Replacements at a nanobody interface on a DUF2493 domain-containing protein

A single loop lysine, flanked by helical residues, is the most distinctive feature of this site on the DUF2493 domain-containing protein. Around it lie a tyrosine, two glycines and some greasy side chains, with glutamates further out. The binder is a nanobody, numbered here sequentially along the chain. Structures and effects on binding alike were computed, the latter from how a structure prediction model scored the interface; nothing was measured.

Target sequence: MKVIVAGSRGITDYELIRTALDEARNRGLNITAIVDGMARGIDCLASRYATENGIDNIRVAADWKRYGKGAGILRNEQMAEIADALIAVWDGKSPGTLHMIECAKAKGLKNISIISVDKGIKTTTLLAGGNE

Starting binder sequence: QVQLVESGGGLVQVGGSLRLSCVVSGSIFRSFFQGWYRQAPGKRREMVADILFFDSIDYAGSVKGRFTISRDNAKKTSYLQMNNVKPEDTGVYYCRLLRLGEYWGQGTQVTVSS

Predicted complex (target, then binder):
């Protein structure tokens, strides 16, 4: 399963990502690749996790030069086209992370986990994809 | 197949108003990026207004306070309301959509006259 890991650029807690990914694998999620958007914060931490655990890392860069401010939108849409699941770490405010979540929902990804971080308190929400 | 069709261009007097429309047909209107660009003869195409994530709106400095971008998701249409137009607003206006690629309309001519 190819898993997108995305999150707010201001969240730099590696333990959040490591724990979330470790727990998913312990529950039987077969992670064959981690997909990230090459942003600061969570994306870099996901790439680190992939490296440290011998998991393939698919990195999708935004083409800011070609698309300008819309490049992040296209990058998120591209990630949803290639992945099977999403783990998002969201500060409740980042519009880029919310857009990634909406892309995953619209594509019907089967596993969507949202780790909301508010003042250091985390809450995990699991969403089933559009498939039943 | 995504298609963008602009309309509403034409001749407008200095200080007047004009409303441009862009209808999206074919695929989905769930893109979070829609924008309006313009090009005067011999100049580069420039951004006029963008609707970004969740209706975050950005305007070029030259049109701020005079132009308003909006959209109607039910009609799959974006609008550019042009108020207090100036001669420098003359050009071809294009709508832009980013959804699994970049799409442009054919453009609509706006001409501001005295």
């Amino acid at each position: 399963m190819k898993v997108i890991v995305a999150g707010s650029r201001g969240i730099t807690d590696y333990e959040l990502i490591r724990t979330a990914l470790d727990e998913a694998r312990n529950r039987g999620l077969n992670i064959t690749a981690i997909v990230d958007g090459m942003a600061r914060g969570i994306d870099c931490l996901a790439s680190r996790y992939a490296t440290e655990n011998g998991i393939d890392n698919i990195r999708v860069a935004a083409d800011w030069k070609r698309y300008g401010k819309g490049a992040g939108i296209l990058r998120n849409e591209q990630m949803a086209e290639i992945a099977d699941a999403l783990i998002a770490v969201w500060d409740g405010k980042s519009p880029g992370t919310l857009h990634m979540i909406e892309c995953a929902k619209a594509k019907g990804l089967k596993n969507i986990s949202i780790i909301s971080v508010d003042k250091g308190i985390k809450t995990t929400t699991l969403l089933a994809g559009g498939n039943e | 197949q995504v298609q963008l069709v602009e309309s509403g261009g034409g001749l407008v007097q200095v200080g007047g108003s004009l409303r441009l429309s862009c209808v999206v047909s074919g695929s989905i209107f769930r893109s979070f990026f829609q924008g309006w660009y313009r090009q005067a003869p011999g100049k580069r195409r420039e951004m006029v207004a963008d609707i970004l994530f969740f209706d975050s709106i950005d305007y070029a400095g030259s049109v701020k306070g005079r132009f308003t971008i909006s959209r109607d998701n039910a009609k799959k249409t974006s609008y550019l309301q042009m108020n207090n137009v100036k001669p420098e607003d003359t050009g071809v206006y294009y709508c832009r959509l980013l959804r699994l690629g970049e799409y442009w309309g054919q453009g609509t001519q706006v001409t501001v006259s005295s």

The lysine is the target's Lys69. In the starting model, the binder's Asp50 and Asp58, both in the second loop (CDR2), formed salt bridges with it. Phe53 and Phe54 of the same loop covered the target's Pro95, Gly96, Leu98 and His99, among others. From the third loop (CDR3), the binder's Leu98 sat against the target's Tyr67, Gly70 and Leu74, Arg99 paired with Glu77, and Arg96 hydrogen-bonded to the backbone of Tyr67. Phe32 and Phe33 of the first loop (CDR1) both reached Ile73. This design was the first reference. Each candidate below carried two replacements, and a candidate became the new reference only if it was predicted to bind better.

The first candidate was F54I/G101V. Against the target, F54I/G101V was predicted to make for a worse binder, so the reference stayed. The binder's Phe54 had packed against the target's Pro95, Leu98, His99 and Glu102, while Gly101 only brushed Leu74. Neither new side chain was placed with confidence. Isoleucine lacks the aromatic ring of phenylalanine, which may have weakened that cover, but the share of G101V is unknown.

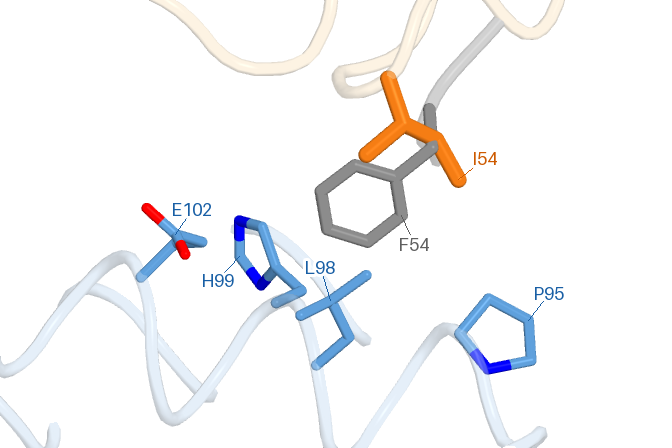
Close-up of F54I, with the old side chain in gray, the new one in orange and the target's Pro95, Leu98, His99 and Glu102 in blue. The close-ups each come from a single predicted structure, whose polar contacts are dashed; a bond that most other predictions lack is treated as absent in the text.

The next candidate was F53Y/L100G. If the binder underwent F53Y/L100G, its complex with the target was predicted to form far more readily, and both replacements were carried forward. Tyr53 kept all the contacts of Phe53, with the target's Ile73, Pro95, Gly96 and His99. Gly100 kept the hydrogen bond from its backbone to Glu77 but gave up the leucine's packing on Glu77 and Glu81. A greasy side chain probably gained little beside two acids, so losing it may have cost little. Phe33 and Asp50 also came to pack on Lys69. Which replacement mattered more cannot be told.

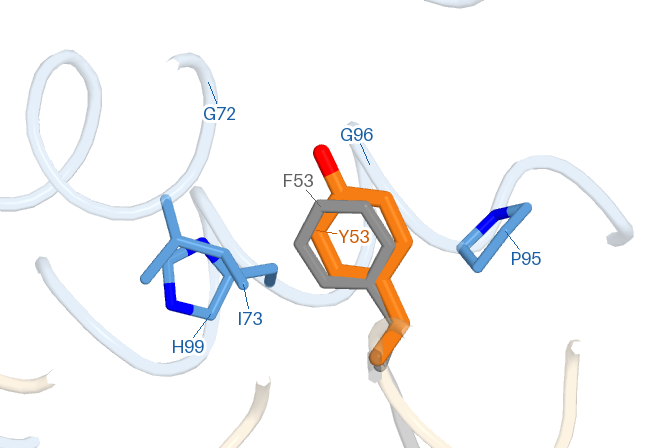
Close-up of F53Y, with the target's Gly72, Ile73, Pro95, Gly96 and His99.

On that reference, the candidate was Y53Q/R96I. Applied to this binder, Y53Q/R96I was predicted to be strongly detrimental to binding the target, and it was dropped. Tyr53 had covered the target's Ile73, Pro95, Gly96 and His99; Arg96 had packed on Tyr67 and bonded to its backbone. The model settled on no position for either replacement. Glutamine has no ring and isoleucine no hydrogen-bonding side chain, so both contacts probably suffered.

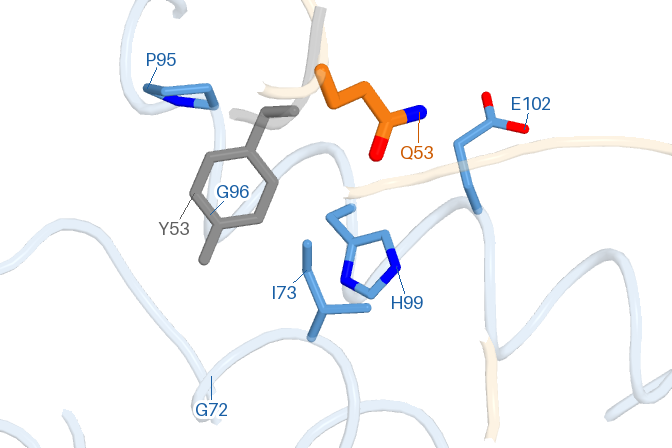
Close-up of Y53Q, laid onto the earlier design's pose, with the target's Gly72, Ile73, Pro95, Gly96, His99 and Glu102.

The candidate after it was F33M/F54Y. It seemed from the model that F33M/F54Y, when placed in the reference, was very unfavorable to binding, so the reference was kept. Phe33 had packed on the target's Lys69 and Gly70, and Phe54 on Pro95 and Leu98. Neither new side chain had a reliable position. The hydroxyl of Tyr54 may have been out of place beside nonpolar Pro95 and Leu98, though the methionine could equally be to blame.

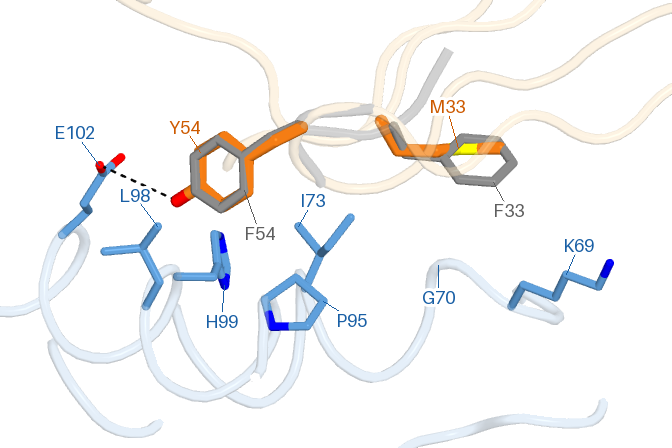
Close-up of F54Y and F33M, with the target's Lys69, Gly70, Ile73, Pro95, Leu98, His99 and Glu102.

Then came S31L/F33Y, both in the first loop. Against the target, S31L/F33Y was predicted to make for a better binder, and it became the reference. Residue 31 had no lasting contact with the target before or after. Tyr33 touched Lys69, Gly70 and Ile73 only lightly, where Phe33 had packed on the first two. New contacts appeared nearby instead: the binder's Phe29 with Ala106, Phe32 with Glu102, and Arg99 packing on Glu77. The contacts at the replaced positions do not explain the gain.

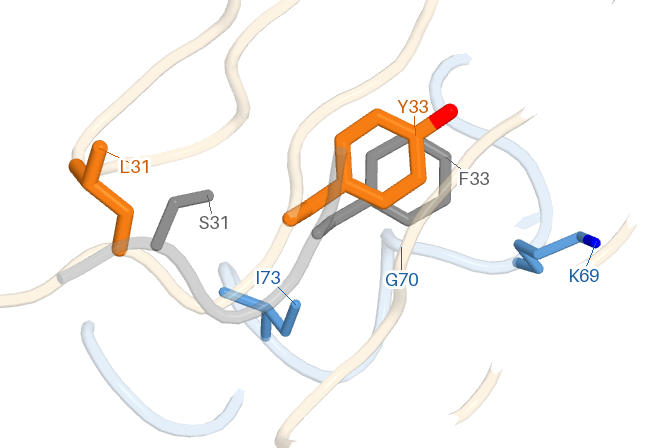
Close-up of F33Y and S31L, with the target's Lys69, Gly70 and Ile73.

The following candidate was F54R/D58Y. If the binder underwent F54R/D58Y, its complex with the target was predicted to form far less readily, and the reference stood. Phe54 had rested on the target's Pro95 and Leu98, and Asp58 had held Lys69 in a salt bridge. The new side chains could not be placed dependably. Tyrosine has no negative charge to offer the lysine, a likely part of the loss.

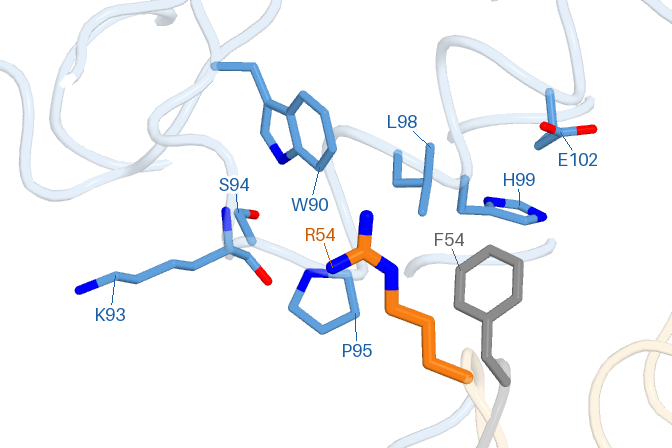
Close-up of F54R, laid onto the earlier design's pose, with the target's Trp90, Lys93, Ser94, Pro95, Leu98, His99 and Glu102.

Next was F32N/G100H. Applied to this binder, F32N/G100H was predicted to be about neutral for binding the target, so it was not adopted. Phe32 had packed on the target's Ile73, His99 and Glu102; Asn32 just grazed Ile73. His100 kept the backbone hydrogen bond to Glu77 and laid its side chain on the same residue. Leu31 gained His99 and Glu102, and Tyr33 packed on Lys69, while Phe29 lost Ala106 and Arg99 lost its packing on Glu77. These gains and losses may have roughly cancelled.

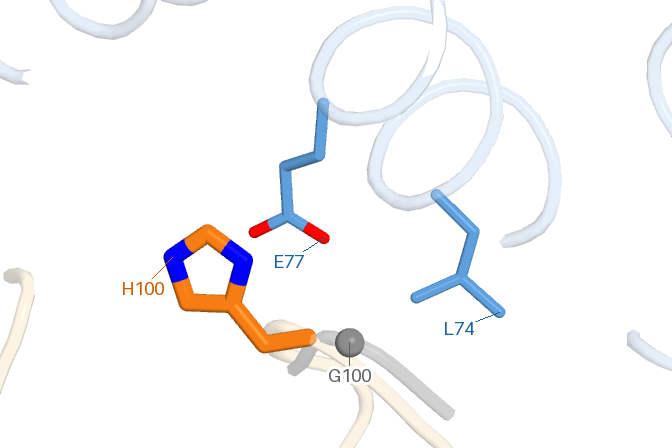
Close-up of G100H, with the target's Leu74 and Glu77.

Another candidate was R99I/G101R. It seemed from the model that R99I/G101R, when placed in the reference, was very unfavorable to binding, and it was set aside. The binder's Arg99 had both packed on and paired with the target's Glu77; Gly101 had lightly touched Leu74. Neither replacement took up a trustworthy position. Uncharged isoleucine cannot form the salt bridge, which probably hurt, though G101R may have contributed.

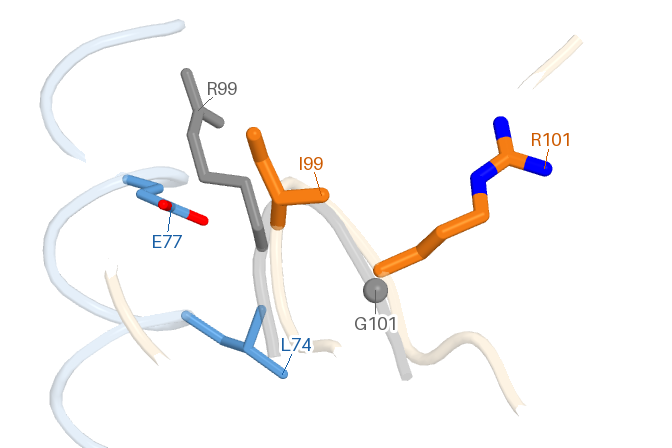
Close-up of R99I and G101R, with the target's Leu74 and Glu77.

The candidate D58I/L98M followed. Against the target, D58I/L98M was predicted to make for a much worse binder, leaving the reference unchanged. Asp58 had held Lys69, and the binder's Leu98 had packed on the target's Tyr67, Gly70 and Leu74. Both new side chains were left without a clear position. Isoleucine offers the lysine no charge, a plausible cost; what L98M did by itself is unresolved.

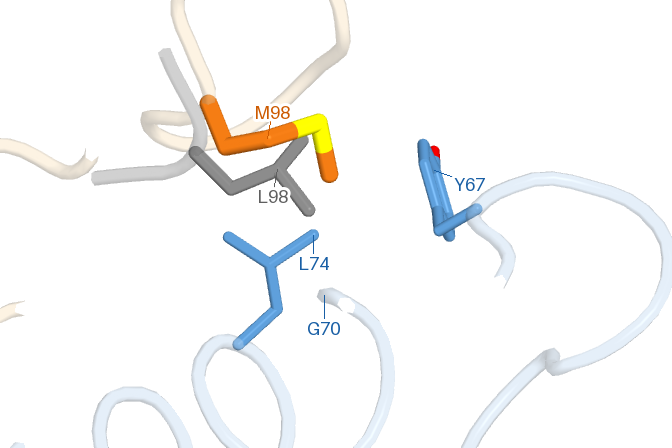
Close-up of L98M, with the target's Tyr67, Gly70 and Leu74.

The next pair was R99T/G101Q. If the binder underwent R99T/G101Q, its complex with the target was predicted to form far less readily, and the pair was rejected. Thr99 only skimmed the target's Leu74 and Glu77, and Gln101 touched Leu74 as lightly as glycine had. The binder's Arg30 gained a salt bridge with Glu102, evidently not enough to compensate. Threonine carries no charge to pair with Glu77, the likeliest weakness visible here.

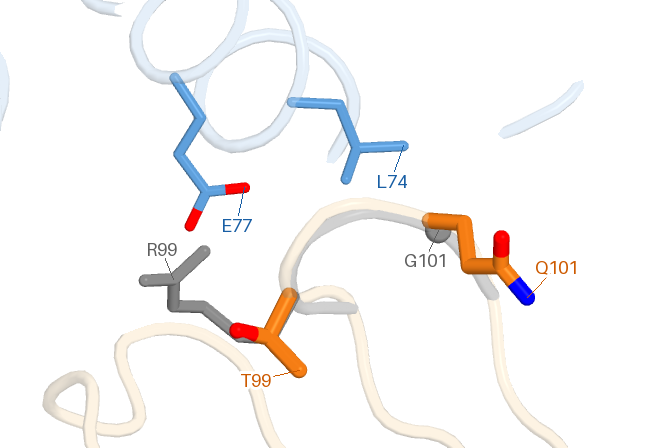
Close-up of R99T and G101Q, with the target's Leu74 and Glu77.

F54M/L98Y was then the candidate. Applied to this binder, F54M/L98Y was predicted to be strongly detrimental to binding the target, so the reference remained. Phe54 had covered the target's Pro95 and Leu98, and the binder's Leu98 had packed among Tyr67, Gly70 and Leu74. The model was unsure of both new side chains. Tyrosine is larger than leucine and may have been too bulky there, but the pair does not separate the two effects.

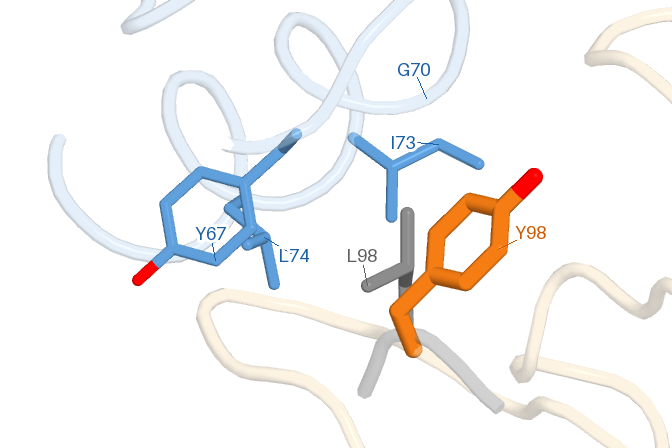
Close-up of L98Y, laid onto the earlier design's pose, with the target's Tyr67, Gly70, Ile73 and Leu74.

The candidate Y33F/G101V put back the starting residue at position 33. It seemed from the model that Y33F/G101V, when placed in the reference, was very unfavorable to binding, and it was not kept. Phe33 packed on the target's Gly70 but lost the light touches on Lys69 and Ile73; Val101 still brushed Leu74. Arg30 paired with Glu102 and Arg96 packed on Tyr67, while Phe29 lost Ala106 and Phe32 lost Glu102. The hydroxyl of Tyr33 may suit the polar surroundings of Lys69, though G101V could also account for the drop.

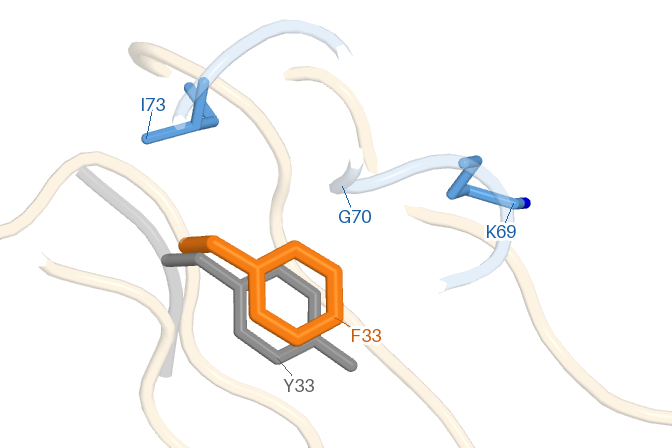
Close-up of Y33F, with the target's Lys69, Gly70 and Ile73.

Next came D50E/R99V. Against the target, D50E/R99V was predicted to make for a worse binder, so the reference held. Glu50 merely touched Lys69, without the salt bridge of Asp50, and Val99 merely touched Leu74 and Glu77. Leu52 also lost Ile73. Arg30 gained its bridge to Glu102, and Tyr33 packed on Gly70 and Ile73. Losing two charge pairs probably outweighed these gains.

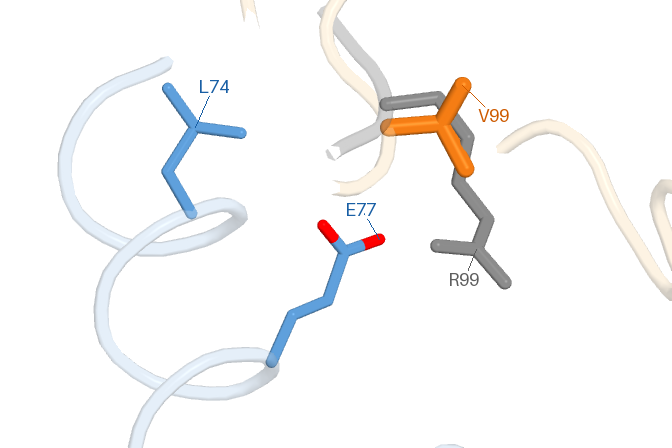
Close-up of R99V, with the target's Leu74 and Glu77.

L52Y/R99P was the candidate after that. If the binder underwent L52Y/R99P, its complex with the target was predicted to form far less readily, and the reference was retained. Leu52 had packed on the target's Lys69 and Ile73, and Arg99 had paired with Glu77. Neither replacement was modelled with confidence. Proline cannot supply the charge of arginine, a probable cost, while the effect of the larger Tyr52 remains open.

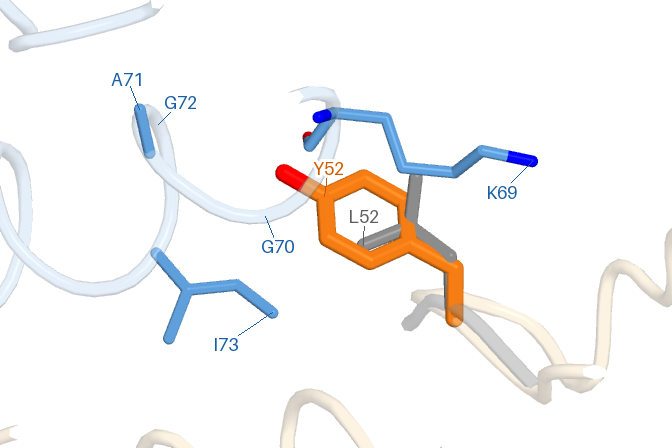
Close-up of L52Y, laid onto the earlier design's pose, with the target's Lys69, Gly70, Ala71, Gly72 and Ile73.

The candidate F54D/R99G was tried next. Applied to this binder, F54D/R99G was predicted to be strongly detrimental to binding the target, and it went no further. It replaced the aromatic cover over Pro95 and Leu98 and the partner of Glu77 together, and no firm position emerged for either new residue. A charged aspartate probably sits poorly against nonpolar Pro95 and Leu98, and glycine has no side chain to reach Glu77.

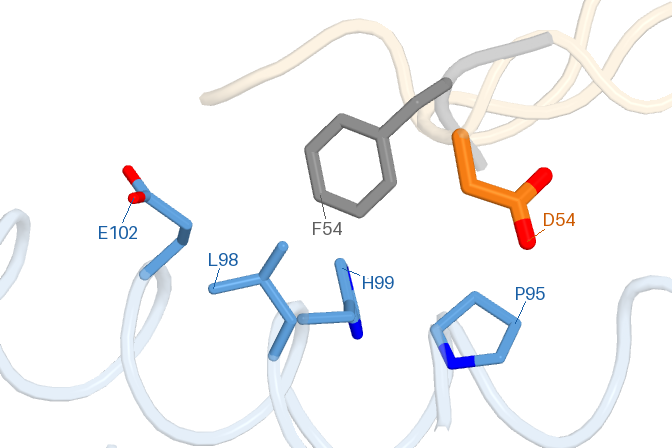
Close-up of F54D, laid onto the earlier design's pose, with the target's Pro95, Leu98, His99 and Glu102.

In the third loop, the candidate was L98I/E102D. It seemed from the model that L98I/E102D, when placed in the reference, was favorable to binding, and both replacements were carried forward. Ile98 kept the target's Tyr67, Gly70 and Leu74 and added Ile73, while the binder's Asp102 still packed on Tyr67. Arg30 paired with the target's Glu102, and Leu31 packed on Leu98 and His99; Phe29 lost Ala106, and Phe32 lost Ile73 and His99. The branched shape of isoleucine may fit this greasy patch better, but E102D was not tested separately.

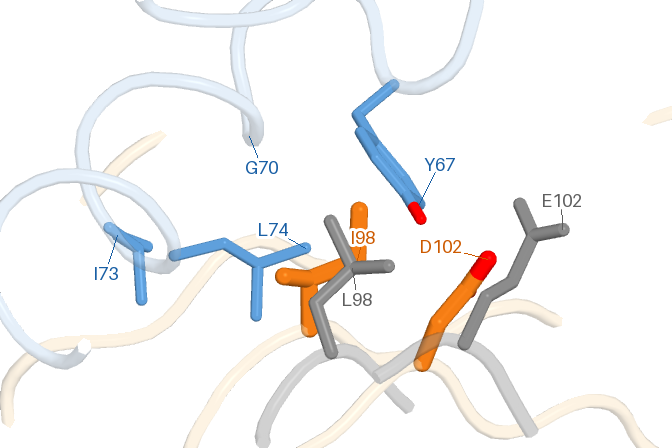
Close-up of L98I and E102D, with the target's Tyr67, Gly70, Ile73 and Leu74.

From this reference, the candidate was Q34M/S56D. Against the target, Q34M/S56D was predicted to make for a worse binder, so it was declined. Residue 34 had no steady contact either way. Ser56 had bonded to Lys69 through both backbone and side chain; Asp56 kept the backbone bond and added packing and a salt bridge. Phe32 gained His99 and Glu102, but Leu31 lost Leu98 and His99, and Arg99 lost its packing on His99. The contacts at Lys69 do not explain the result; with two aspartates already there, a third acid may simply have added little.

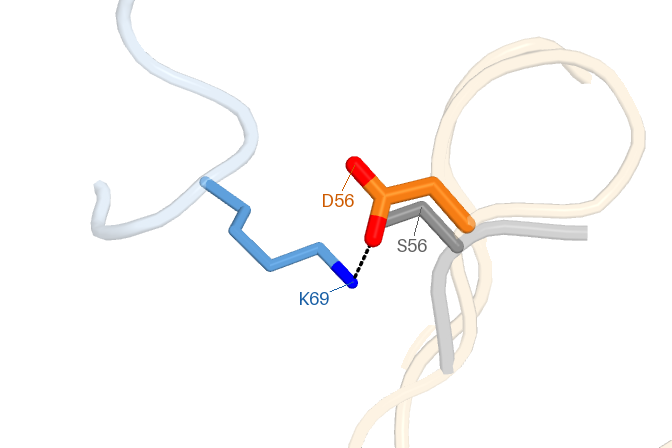
Close-up of S56D, with the target's Lys69.

The candidate S56L/I98L restored the starting leucine at position 98. If the binder underwent S56L/I98L, its complex with the target was predicted to form far less readily, and the reference was left as it was. Leu56 lost both hydrogen bonds to Lys69 and only touched Pro95, and the binder's Leu98 lost Ile73. Phe32 regained Ile73 and His99 and Phe54 regained the target's Leu98, but Leu31 lost Leu98 and His99, and Tyr33 lost Lys69. The side chain of leucine cannot hydrogen-bond to the lysine, which probably counted against it.

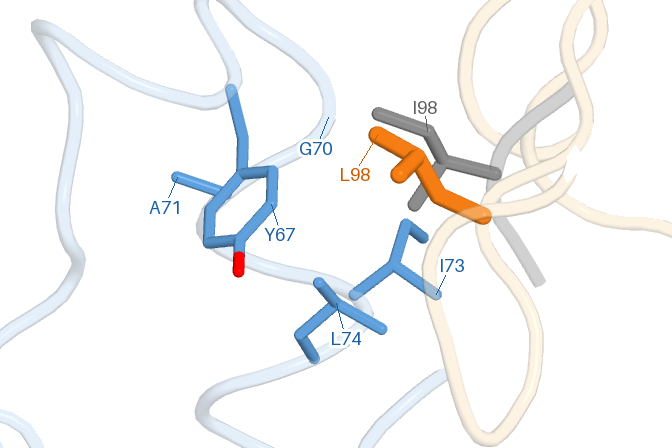
Close-up of I98L, with the target's Tyr67, Gly70, Ala71, Ile73 and Leu74.

The best design overall was therefore the one that took up L98I/E102D. It differs from the start by S31L, F33Y, F53Y, L98I, L100G and E102D, and is predicted to bind far better than the start did.

Final binder sequence: QVQLVESGGGLVQVGGSLRLSCVVSGSIFRLFYQGWYRQAPGKRREMVADILYFDSIDYAGSVKGRFTISRDNAKKTSYLQMNNVKPEDTGVYYCRLIRGGDYWGQGTQVTVSS

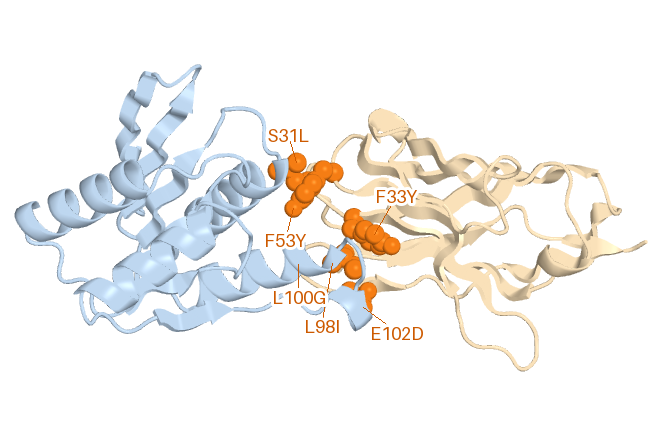
The whole final complex, with the target in pale blue, the binder in pale orange and the side chains that differ from the start as orange spheres.

What the predictions favor for this target is, first, a negative charge held close to Lys69. Asp50 and Asp58 supply it, and Ser56 adds hydrogen bonds. Glutamate at 50, uncharged residues at 58, and leucine or a further aspartate at 56 all came in weaker candidates. Next is an aromatic platform from the second loop: tyrosine at 53 over Ile73, Pro95, Gly96 and His99, and phenylalanine at 54 against Pro95. Every replacement tried at 54, whether aliphatic, polar or charged, came in a losing pair. Leucine at 52 is best left alone on present evidence.

In the third loop, the predictions favor a compact greasy residue at 98, with isoleucine ahead of leucine, methionine and tyrosine. They also favor arginine at 96 for Tyr67 and at 99 for the acidic Glu77; no uncharged residue tried at 99 held up. Position 100 seems to need its backbone bond to Glu77 more than a greasy side chain, and glycine at 101 is the safer choice. In the first loop, tyrosine at 33 looks better than phenylalanine or methionine. Because every replacement was made in a pair, each of these preferences is a lead to test singly, not a settled rule.